User: The target is a thioesterase superfamily protein from Acidocella.

Target sequence: MQLSDFPLKSHDKIRYSDVDRQGHVNNAVFVTYLETARTDLLEQIVPGFWDSAYGIVAARLELDYRAELFWPGIVETGTALASIGRTSMVIEQAMFQEGRLVAQAKTVLVLIDAKTHKPVPVPDDLRAKLMAFVRPSA

Starting nanobody, numbered sequentially along the chain: QVQLVESGGGLVQAGGSLRLSCVVSGSVGSIGSIGWYRQAPGKQRELVAAINSDGTTYYVDSVKGRFTISKDNAKKTVYLQMNSLKPEDTADYFCNLFQLLGSPIEVWGQGTQVTVSS

This is the structural model for those sequences.
């Protein structure tokens, strides 16, 4: 598994404050890096999405820690869609440092009405754009 | 710089078939999707079917089993095969390309009219 296997690539600069007492990035911070990559995806597809009538909530995260992540440096995240459901999306992500796989994640996101916070169907035009980033199952 | 040209529309009797073509000219990235949309008189434009660069397809419920989207990469052409046509399929049909080429790019074709008579 390599970063080049993903249609979307993003990165974060690792902060000194991200490091815990054990000398590597705190496991909880990995979630923040994954979220940055996902929100970058939506902003690229629909500029201004975050000012729209829609919101996104994470319903499930499966995160496998494969290696430690170290300061200083960057973390690079590959992002793809595994599937697009009626109201939901399954996102696959992998995190790398200097080519080393440090984490893998699968996230279920649910599209919601920004005012009522209830799930809503993925609009057809958004679905068609999201399809650009869907990877076929191996 | 990218252009989409639709063809294949026309008048057909209910139960008949038509094949729409969308020819893509210009620079096409490796990450993208092409969708067929339709707009009936007095209605909003709606997605019908879509296909991405890897060949993954999607169909709205109203056309599942009747319409097939496909592509020919050598001809840079995306097709919509429409079978078992109904009067409610009458609309202008538009091809749409979304791609990521450094930045997001969206292009629409001019449309081709499909009329299904009873």
């Amino acid at each position: 598994m390599q970063l080049s296997d993903f249609p979307l690539k993003s990165h974060d600069k690792i902060r000194y404050s991200d490091v815990d007492r054990q000398g590597h990035v705190n496991n909880a911070v990995f979630v923040t890096y994954l979220e940055t990559a996902r929100t970058d995806l939506l902003e690229q597809i629909v500029p201004g999405f975050w000012d729209s009538a829609y919101g996104i909530v994470a319903a499930r995260l499966e995160l496998d820690y494969r290696a430690e992540l170290f300061w200083p440096g960057i973390v690079e995240t590959g992002t793809a869609l595994a599937s697009i459901g009626r109201t939901s999306m399954v996102i696959e992500q992998a995190m790398f440092q200097e080519g080393r796989l440090v984490a893998q994640a699968k996230t279920v996101l649910v599209l919601i009405d920004a005012k009522t916070h209830k799930p809503v169907p993925v609009p057809d035009d958004l679905r068609a754009k999201l399809m650009a980033f869907v990877r076929p199952s191996a | 710089q990218v252009q989409l040209v639709e063809s294949g529309g026309g008048l057909v009797q209910a139960g008949g078939s038509l094949r729409l073509s969308c020819v893509v000219s210009g620079s096409v990235g490796s990450i993208g999707s092409i969708g067929w949309y339709r707009q009936a008189p007095g209605k909003q434009r709606e997605l019908v079917a879509a296909i991405n660069s890897d060949g993954t397809t999607y169909y709205v419920d109203s056309v599942k089993g009747r319409f097939t989207i496909s592509k020919d990469n050598a001809k840079k052409t995306v097709y919509l095969q429409m079978n078992s046509l109904k009067p409610e399929d009458t609309a202008d049909y538009f091809c749409n390309l979304f791609q990521l080429l450094g930045s997001p790019i969206e292009v629409w074709g001019q449309g081709t009219q499909v009329t299904v008579s009873s």

All structures and binding effects here are computed rather than measured.

Binder T56, in CDR2, only grazes target M131, V134 and P136. Is T56I expected to keep, gain or lose binding?

Model: It is likely to gain binding. I56 settles against target V134 and P136, nonpolar loop residues that probably suit a hydrocarbon side chain better than threonine's hydroxyl. T56I becomes the running best.

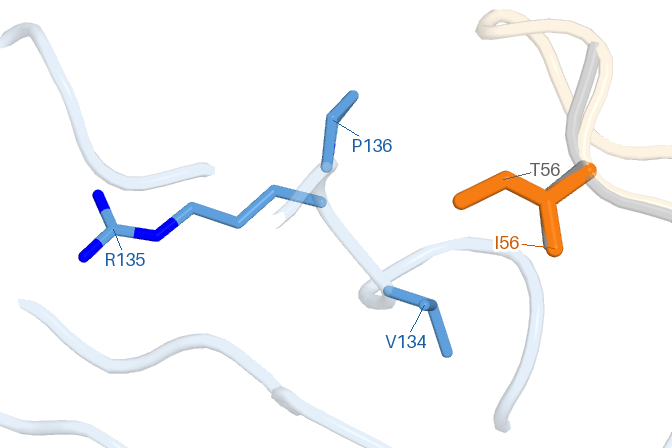
T56I beside target V134, R135 and P136, with the old side chain gray, the new one orange and target residues blue. Dashes in these pictures mark polar contacts in a single prediction; the discussion ignores those that don't recur across predictions.

User: Binder A50, in CDR2, rests against target M131. Predict the consequence of A50G for target engagement.

Model: Engagement is probably weaker, so A50 stays. Glycine makes no lasting contact, although binder I56 now reaches target M131. Losing the methyl group may leave a gap beside this helical methionine.

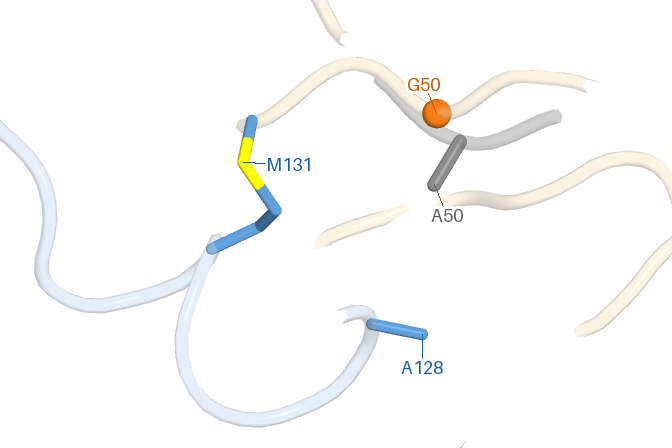
A50G with target A128 and M131.

User: Binder S33, in CDR1, hydrogen-bonds to the backbone of target A128 and touches M131 and A132. Binder I56 meets target V134 and P136. How does S33R/I56R fare against the running best?

Model: It is predicted to fare far worse and is dropped. No reliable bound arrangement emerges, so contacts cannot explain the result. Long, charged arginines may fit this largely nonpolar surface poorly, but either or both could be responsible.

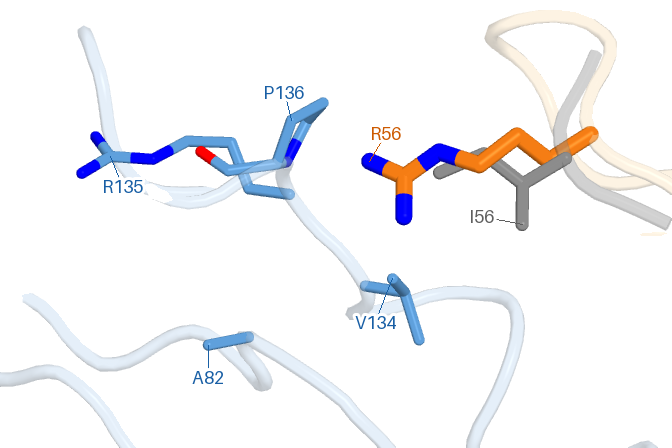
I56R with target A82, V134, R135 and P136.

User: S33M/P104S replaces that same serine, along with the CDR3 proline lying against target Q44. Would this variant be preferred?

Model: No, the running best is predicted to bind better. Binder M33 touches target A128 and A132 but loses the backbone hydrogen bond and the M131 contact. New hydrogen bonds link binder S104 to the target Q44 backbone, binder Y37 to target D125, and binder Y58 to target D124. These apparently do not make up for losing the serine's hydroxyl, the proline's packing, or both.

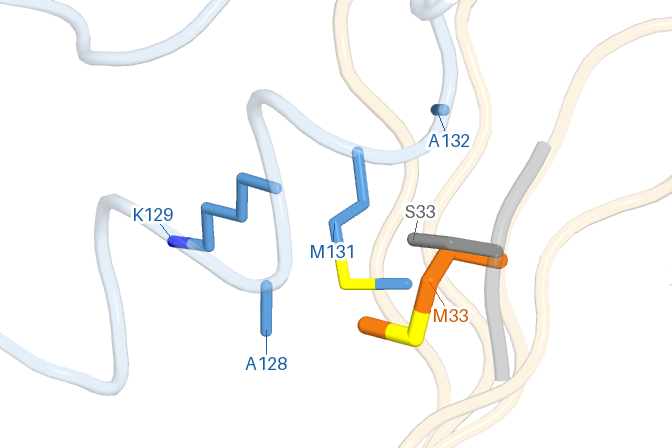
S33M with target A128, K129, M131 and A132.

User: Binder D54, in CDR2, touches target P136, and binder P104 touches target Q44. Does D54Y/P104L bind more tightly?

Model: Yes, it is predicted to. Binder Y54 lies along target V134, R135 and P136, while binder L104 reaches target Q44, I45 and F133. Binder I31 loses target A132 and binder L100 loses target F133, but the larger side chains plausibly bury more nonpolar surface overall. Their contributions cannot be separated, and both join the running best.

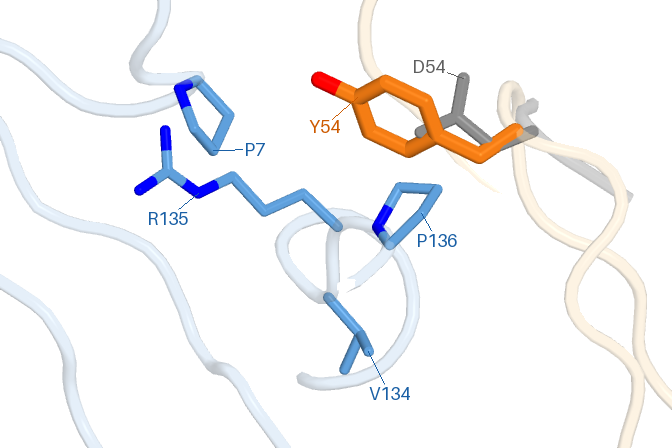
D54Y with target P7, V134, R135 and P136.

User: Binder Y54 covers target V134 through P136, and F98, in CDR3, nestles among target I45, K129, A132 and F133. What is expected of Y54G/F98L?

Model: It is likely to lose binding and is set aside. Binder G54 only brushes target P136, and binder L98 retains just target K129 and A132. Binder I31 also loses target P7 and F133, and binder S33 loses its hydrogen bond. Removing both aromatic rings probably costs too much packing.

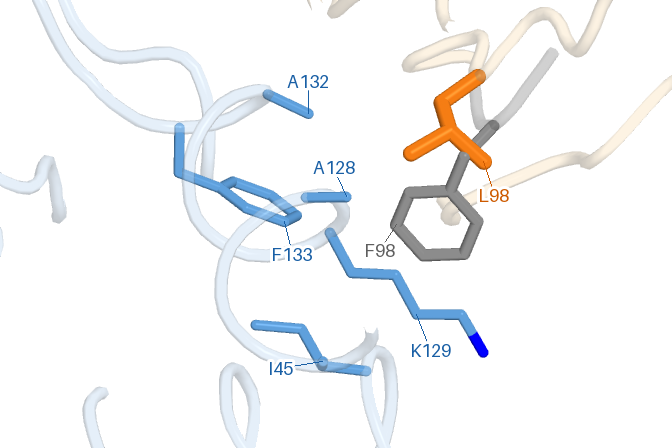
F98L with target I45, A128, K129, A132 and F133.

User: What does F98S alone do to engagement, replacing the ring that meets target I45, K129, A132 and F133?

Model: It probably weakens engagement, so F98 stays. Serine finds no stable contact, and binder I31 and S33 suffer the same losses as before. Binder V60 gains target D124 and binder L100 regains target F133, apparently without compensating. This single replacement suggests that the ring both fills space between target helices and helps seat CDR1.

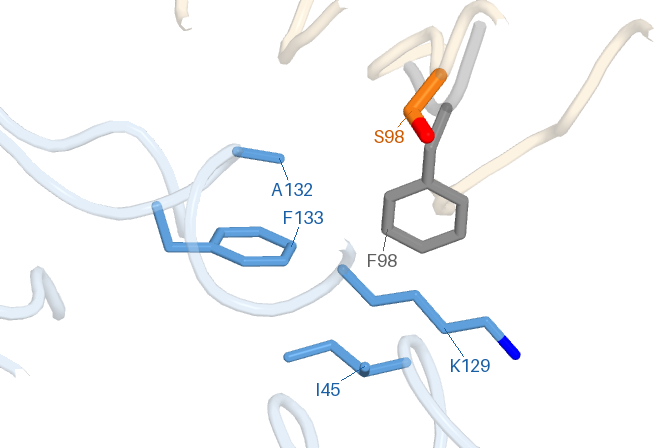
F98S with target I45, K129, A132 and F133.

User: Binder Y54 lies along target V134 through P136, and E106, in CDR3, forms a salt bridge with target K129. How does Y54W/E106A compare?

Model: It fares far worse in the prediction and is not kept. Binder W54 holds target R135 and P136 but not V134, and the salt bridge disappears. Binder Q99 gains a hydrogen bond to the target A132 backbone, while binder I31 and S33 again lose contacts. The missing charge pair may matter, though the bulkier tryptophan could also be responsible.

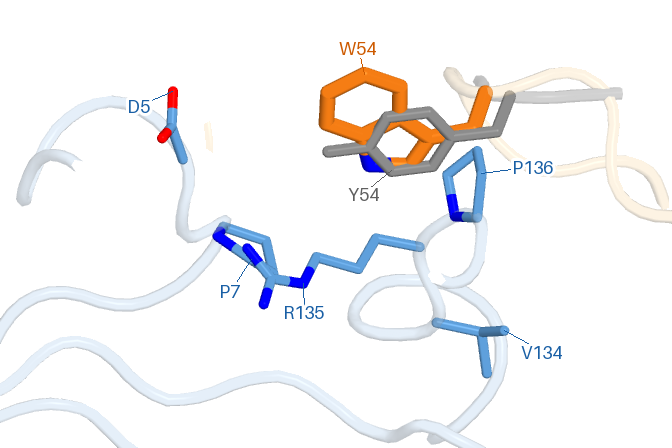
Y54W with target D5, P7, V134, R135 and P136.

User: Y54W/F98E replaces the tyrosine on that target loop and the phenylalanine among target I45, K129, A132 and F133. Would it be preferred?

Model: No, the running best is predicted to bind far better. Binder W54 keeps the tyrosine's partners. Binder E98 forms a salt bridge and a backbone hydrogen bond with target K129 but gives up I45, A132 and F133, and binder S33 loses its hydrogen bond. A charge pair seems a poor trade for nonpolar packing here, although tryptophan, present in this large loss and the previous one, may contribute.

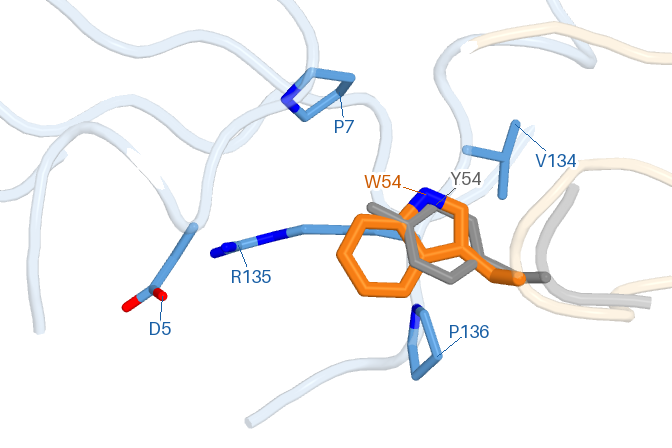
Y54W with target D5, P7, V134, R135 and P136.

User: In CDR1, binder G32 skims target A132, while S33 touches A132 and hydrogen-bonds to the target A128 backbone. Does G32Y/S33T bind more tightly?

Model: Yes, tighter binding is predicted. Binder T33 hydrogen-bonds to the backbones of target A128 and A132 and fits against A128, M131 and A132. Threonine keeps a hydroxyl and adds a methyl, which plausibly suits this helix. Binder Y32 still only skims the target, but an indirect contribution remains possible. Binder L100 regains target F133, while binder Y54 loses target V134 and binder F98 loses target I45. Both replacements enter the running best.

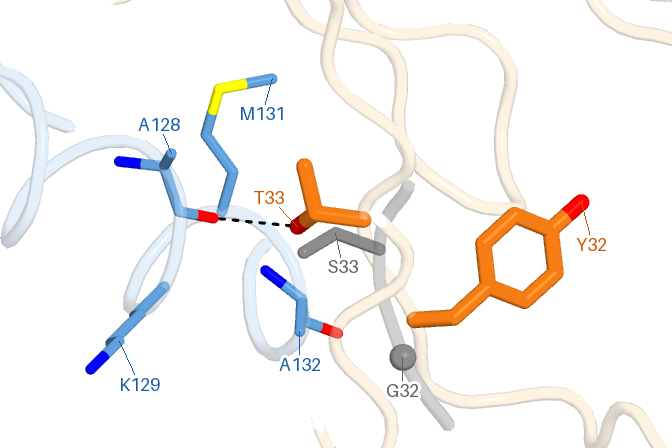
G32Y/S33T with target A128, K129, M131 and A132.

User: Binder Y54 now rests on target R135 and P136. Y58, also in CDR2, hydrogen-bonds to target D124 and leans on R127 and M131. Should Y54R/Y58N keep, gain or lose binding?

Model: It is likely to lose binding, so both tyrosines stay. Binder R54 retains only target P136, and binder N58 only target M131. Binder N52 also loses its hydrogen bond to the target V134 backbone. Asparagine is probably too short to span the helix as tyrosine does, and arginine may be unwelcome beside the positive target R135.

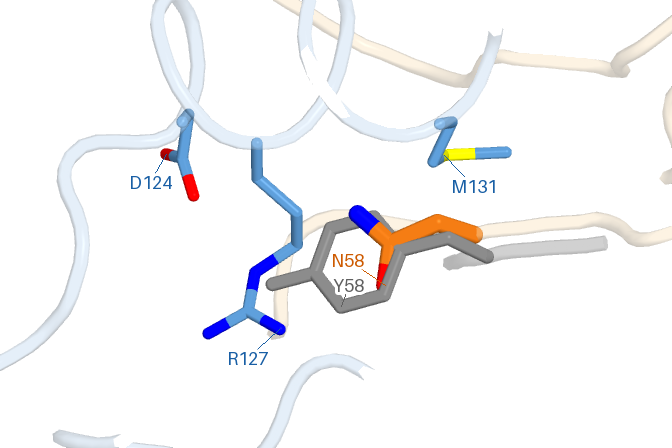
Y58N with target D124, R127 and M131.

User: Binder Y32 has little contact with target A132, and binder Y54 sits against target R135 and P136. Predict the consequence of Y32D/Y54T.

Model: Engagement is probably weaker, and the running best stands. Binder D32 remains peripheral, binder T54 keeps only target P136, and binder T33 loses target M131. Reduced coverage of the loop is a plausible cause, though an effect of the new charge cannot be excluded.

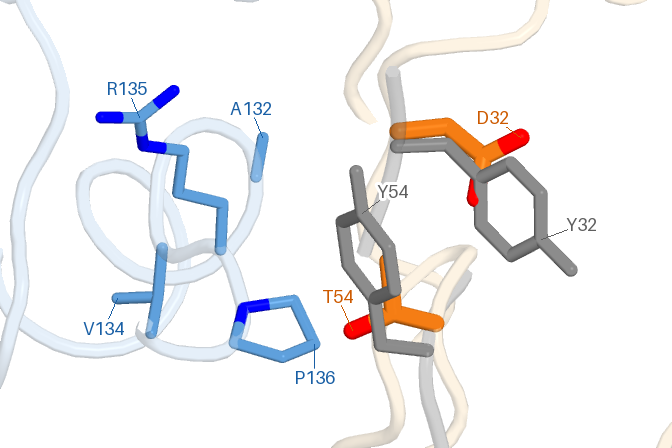
Y32D/Y54T with target A132, V134, R135 and P136.

User: Binder Y58 engages target D124, R127 and M131, and L100, in CDR3, touches target F133. How does Y58A/L100V fare?

Model: It is predicted to fare worse and is discarded. Binder V100 still meets target F133, but binder A58 keeps only target M131. As with asparagine, the lost hydrogen bond and R127 packing offer a likely explanation, although valine's share is unknown.

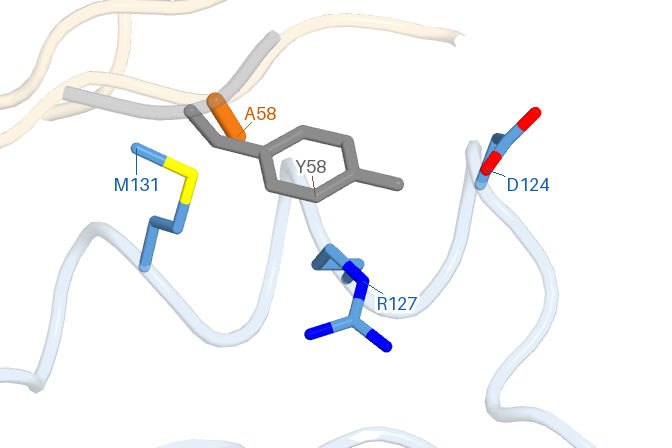
Y58A with target D124, R127 and M131.

User: Binder Y54 contacts target R135 and P136, and binder F98 contacts target K129, A132 and F133. Would Y54G/F98I be preferred?

Model: No, the prediction favors the running best. Binder G54 has no consistent contact, and binder I98 meets target A128 and K129 while losing A132 and F133. Binder L104 trades target Q44 for K129 and F133. Isoleucine, though nonpolar, seems unable to stand in for a flat ring, but the glycine confounds the comparison.

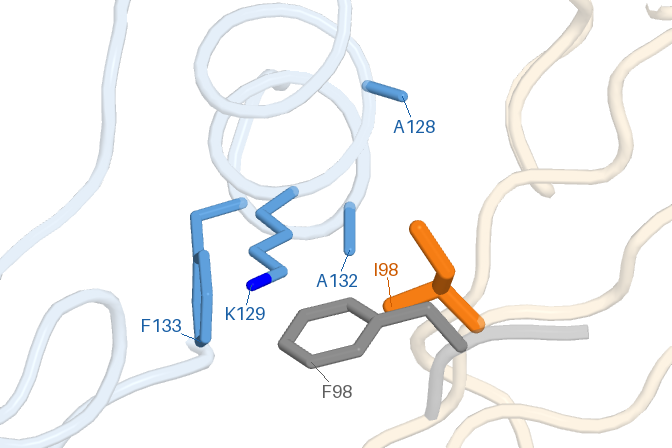
F98I with target A128, K129, A132 and F133.

User: Binder I31, in CDR1, fits against target P7, A132 and F133, and binder F98 against target K129, A132 and F133. Does I31F/F98D bind more tightly?

Model: No, modelled binding is weaker, so neither replacement is kept. Binder F31 touches target F6 and P7, leaving the helix, and binder D98 makes only a salt bridge to target K129. As with glutamate, the charge pair apparently fails to repay the lost nonpolar contacts.

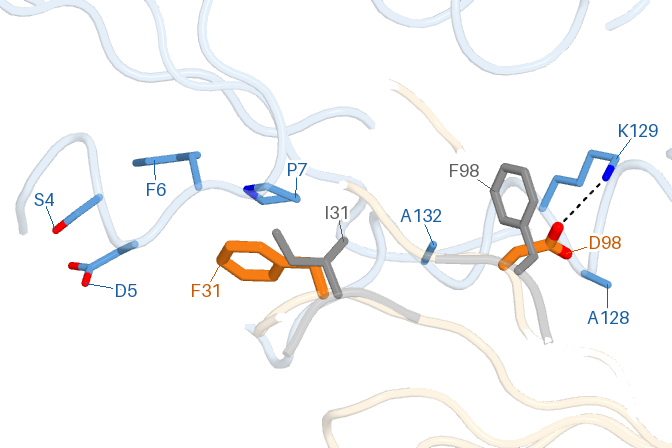
I31F/F98D with target F6, P7, A128, K129 and A132.

User: I31L/Y54R replaces the isoleucine against target P7, A132 and F133 and the tyrosine against target R135 and P136. What is expected?

Model: It is likely to lose binding and is not adopted. Binder R54 keeps the tyrosine's partners, but binder L31 loses target A132. Binder T33 also loses packing against target M131 and A132, and binder N52 its bond to the target V134 backbone. Leucine's different branching or arginine's charge may unsettle these neighbors.

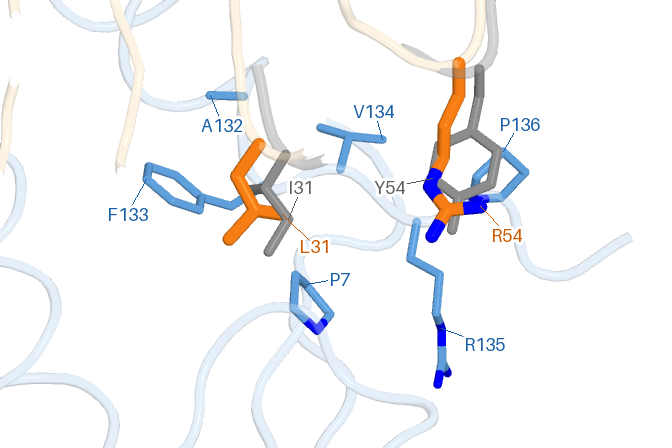
I31L/Y54R with target P7, A132, F133, V134, R135 and P136.

User: Which design is best overall, and what does this target want from a binder?

Model: The best is G32Y/S33T/D54Y/T56I/P104L, predicted with a confident interface and far better binding than the start.

Its sequence: QVQLVESGGGLVQAGGSLRLSCVVSGSVGSIYTIGWYRQAPGKQRELVAAINSYGITYYVDSVKGRFTISKDNAKKTVYLQMNSLKPEDTADYFCNLFQLLGSLIEVWGQGTQVTVSS

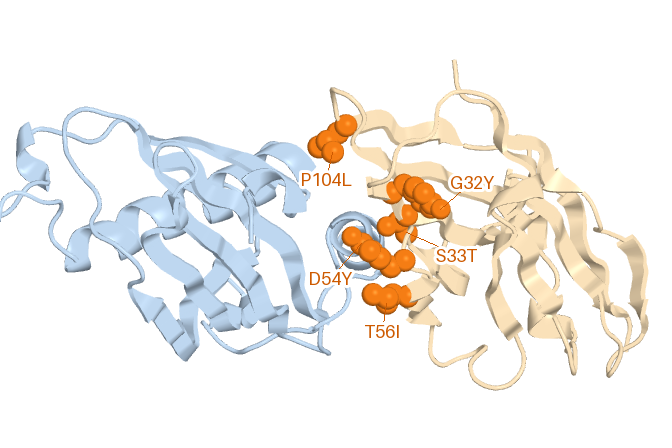
The whole final complex, with the target pale blue, the binder pale orange and side chains that differ from the start as orange spheres.

The predictions favor close packing and backbone hydrogen bonds along the target helix from D124 to F133 and the loop after it. On the binder, they favor phenylalanine at 98 against target A132 and F133, a small hydroxyl-bearing threonine at 33, and alanine rather than glycine at 50 beside target M131. Binder N52 bonds to the target backbone, Y58 reaches target D124 and R127, and Y54 covers target R135 and P136. Nonpolar I31, L47, L100 and L104 complete the binder's surface. Isoleucine at 56 is favored when introduced, although it makes no steady contact in the final model.

The predictions argue against long side chains at binder position 33, smaller or acidic ones at 98, shortening Y58, and replacing Y54, I31 or E106. Most of that evidence comes from paired replacements, so it is firmest for keeping A50 and F98, each tested alone.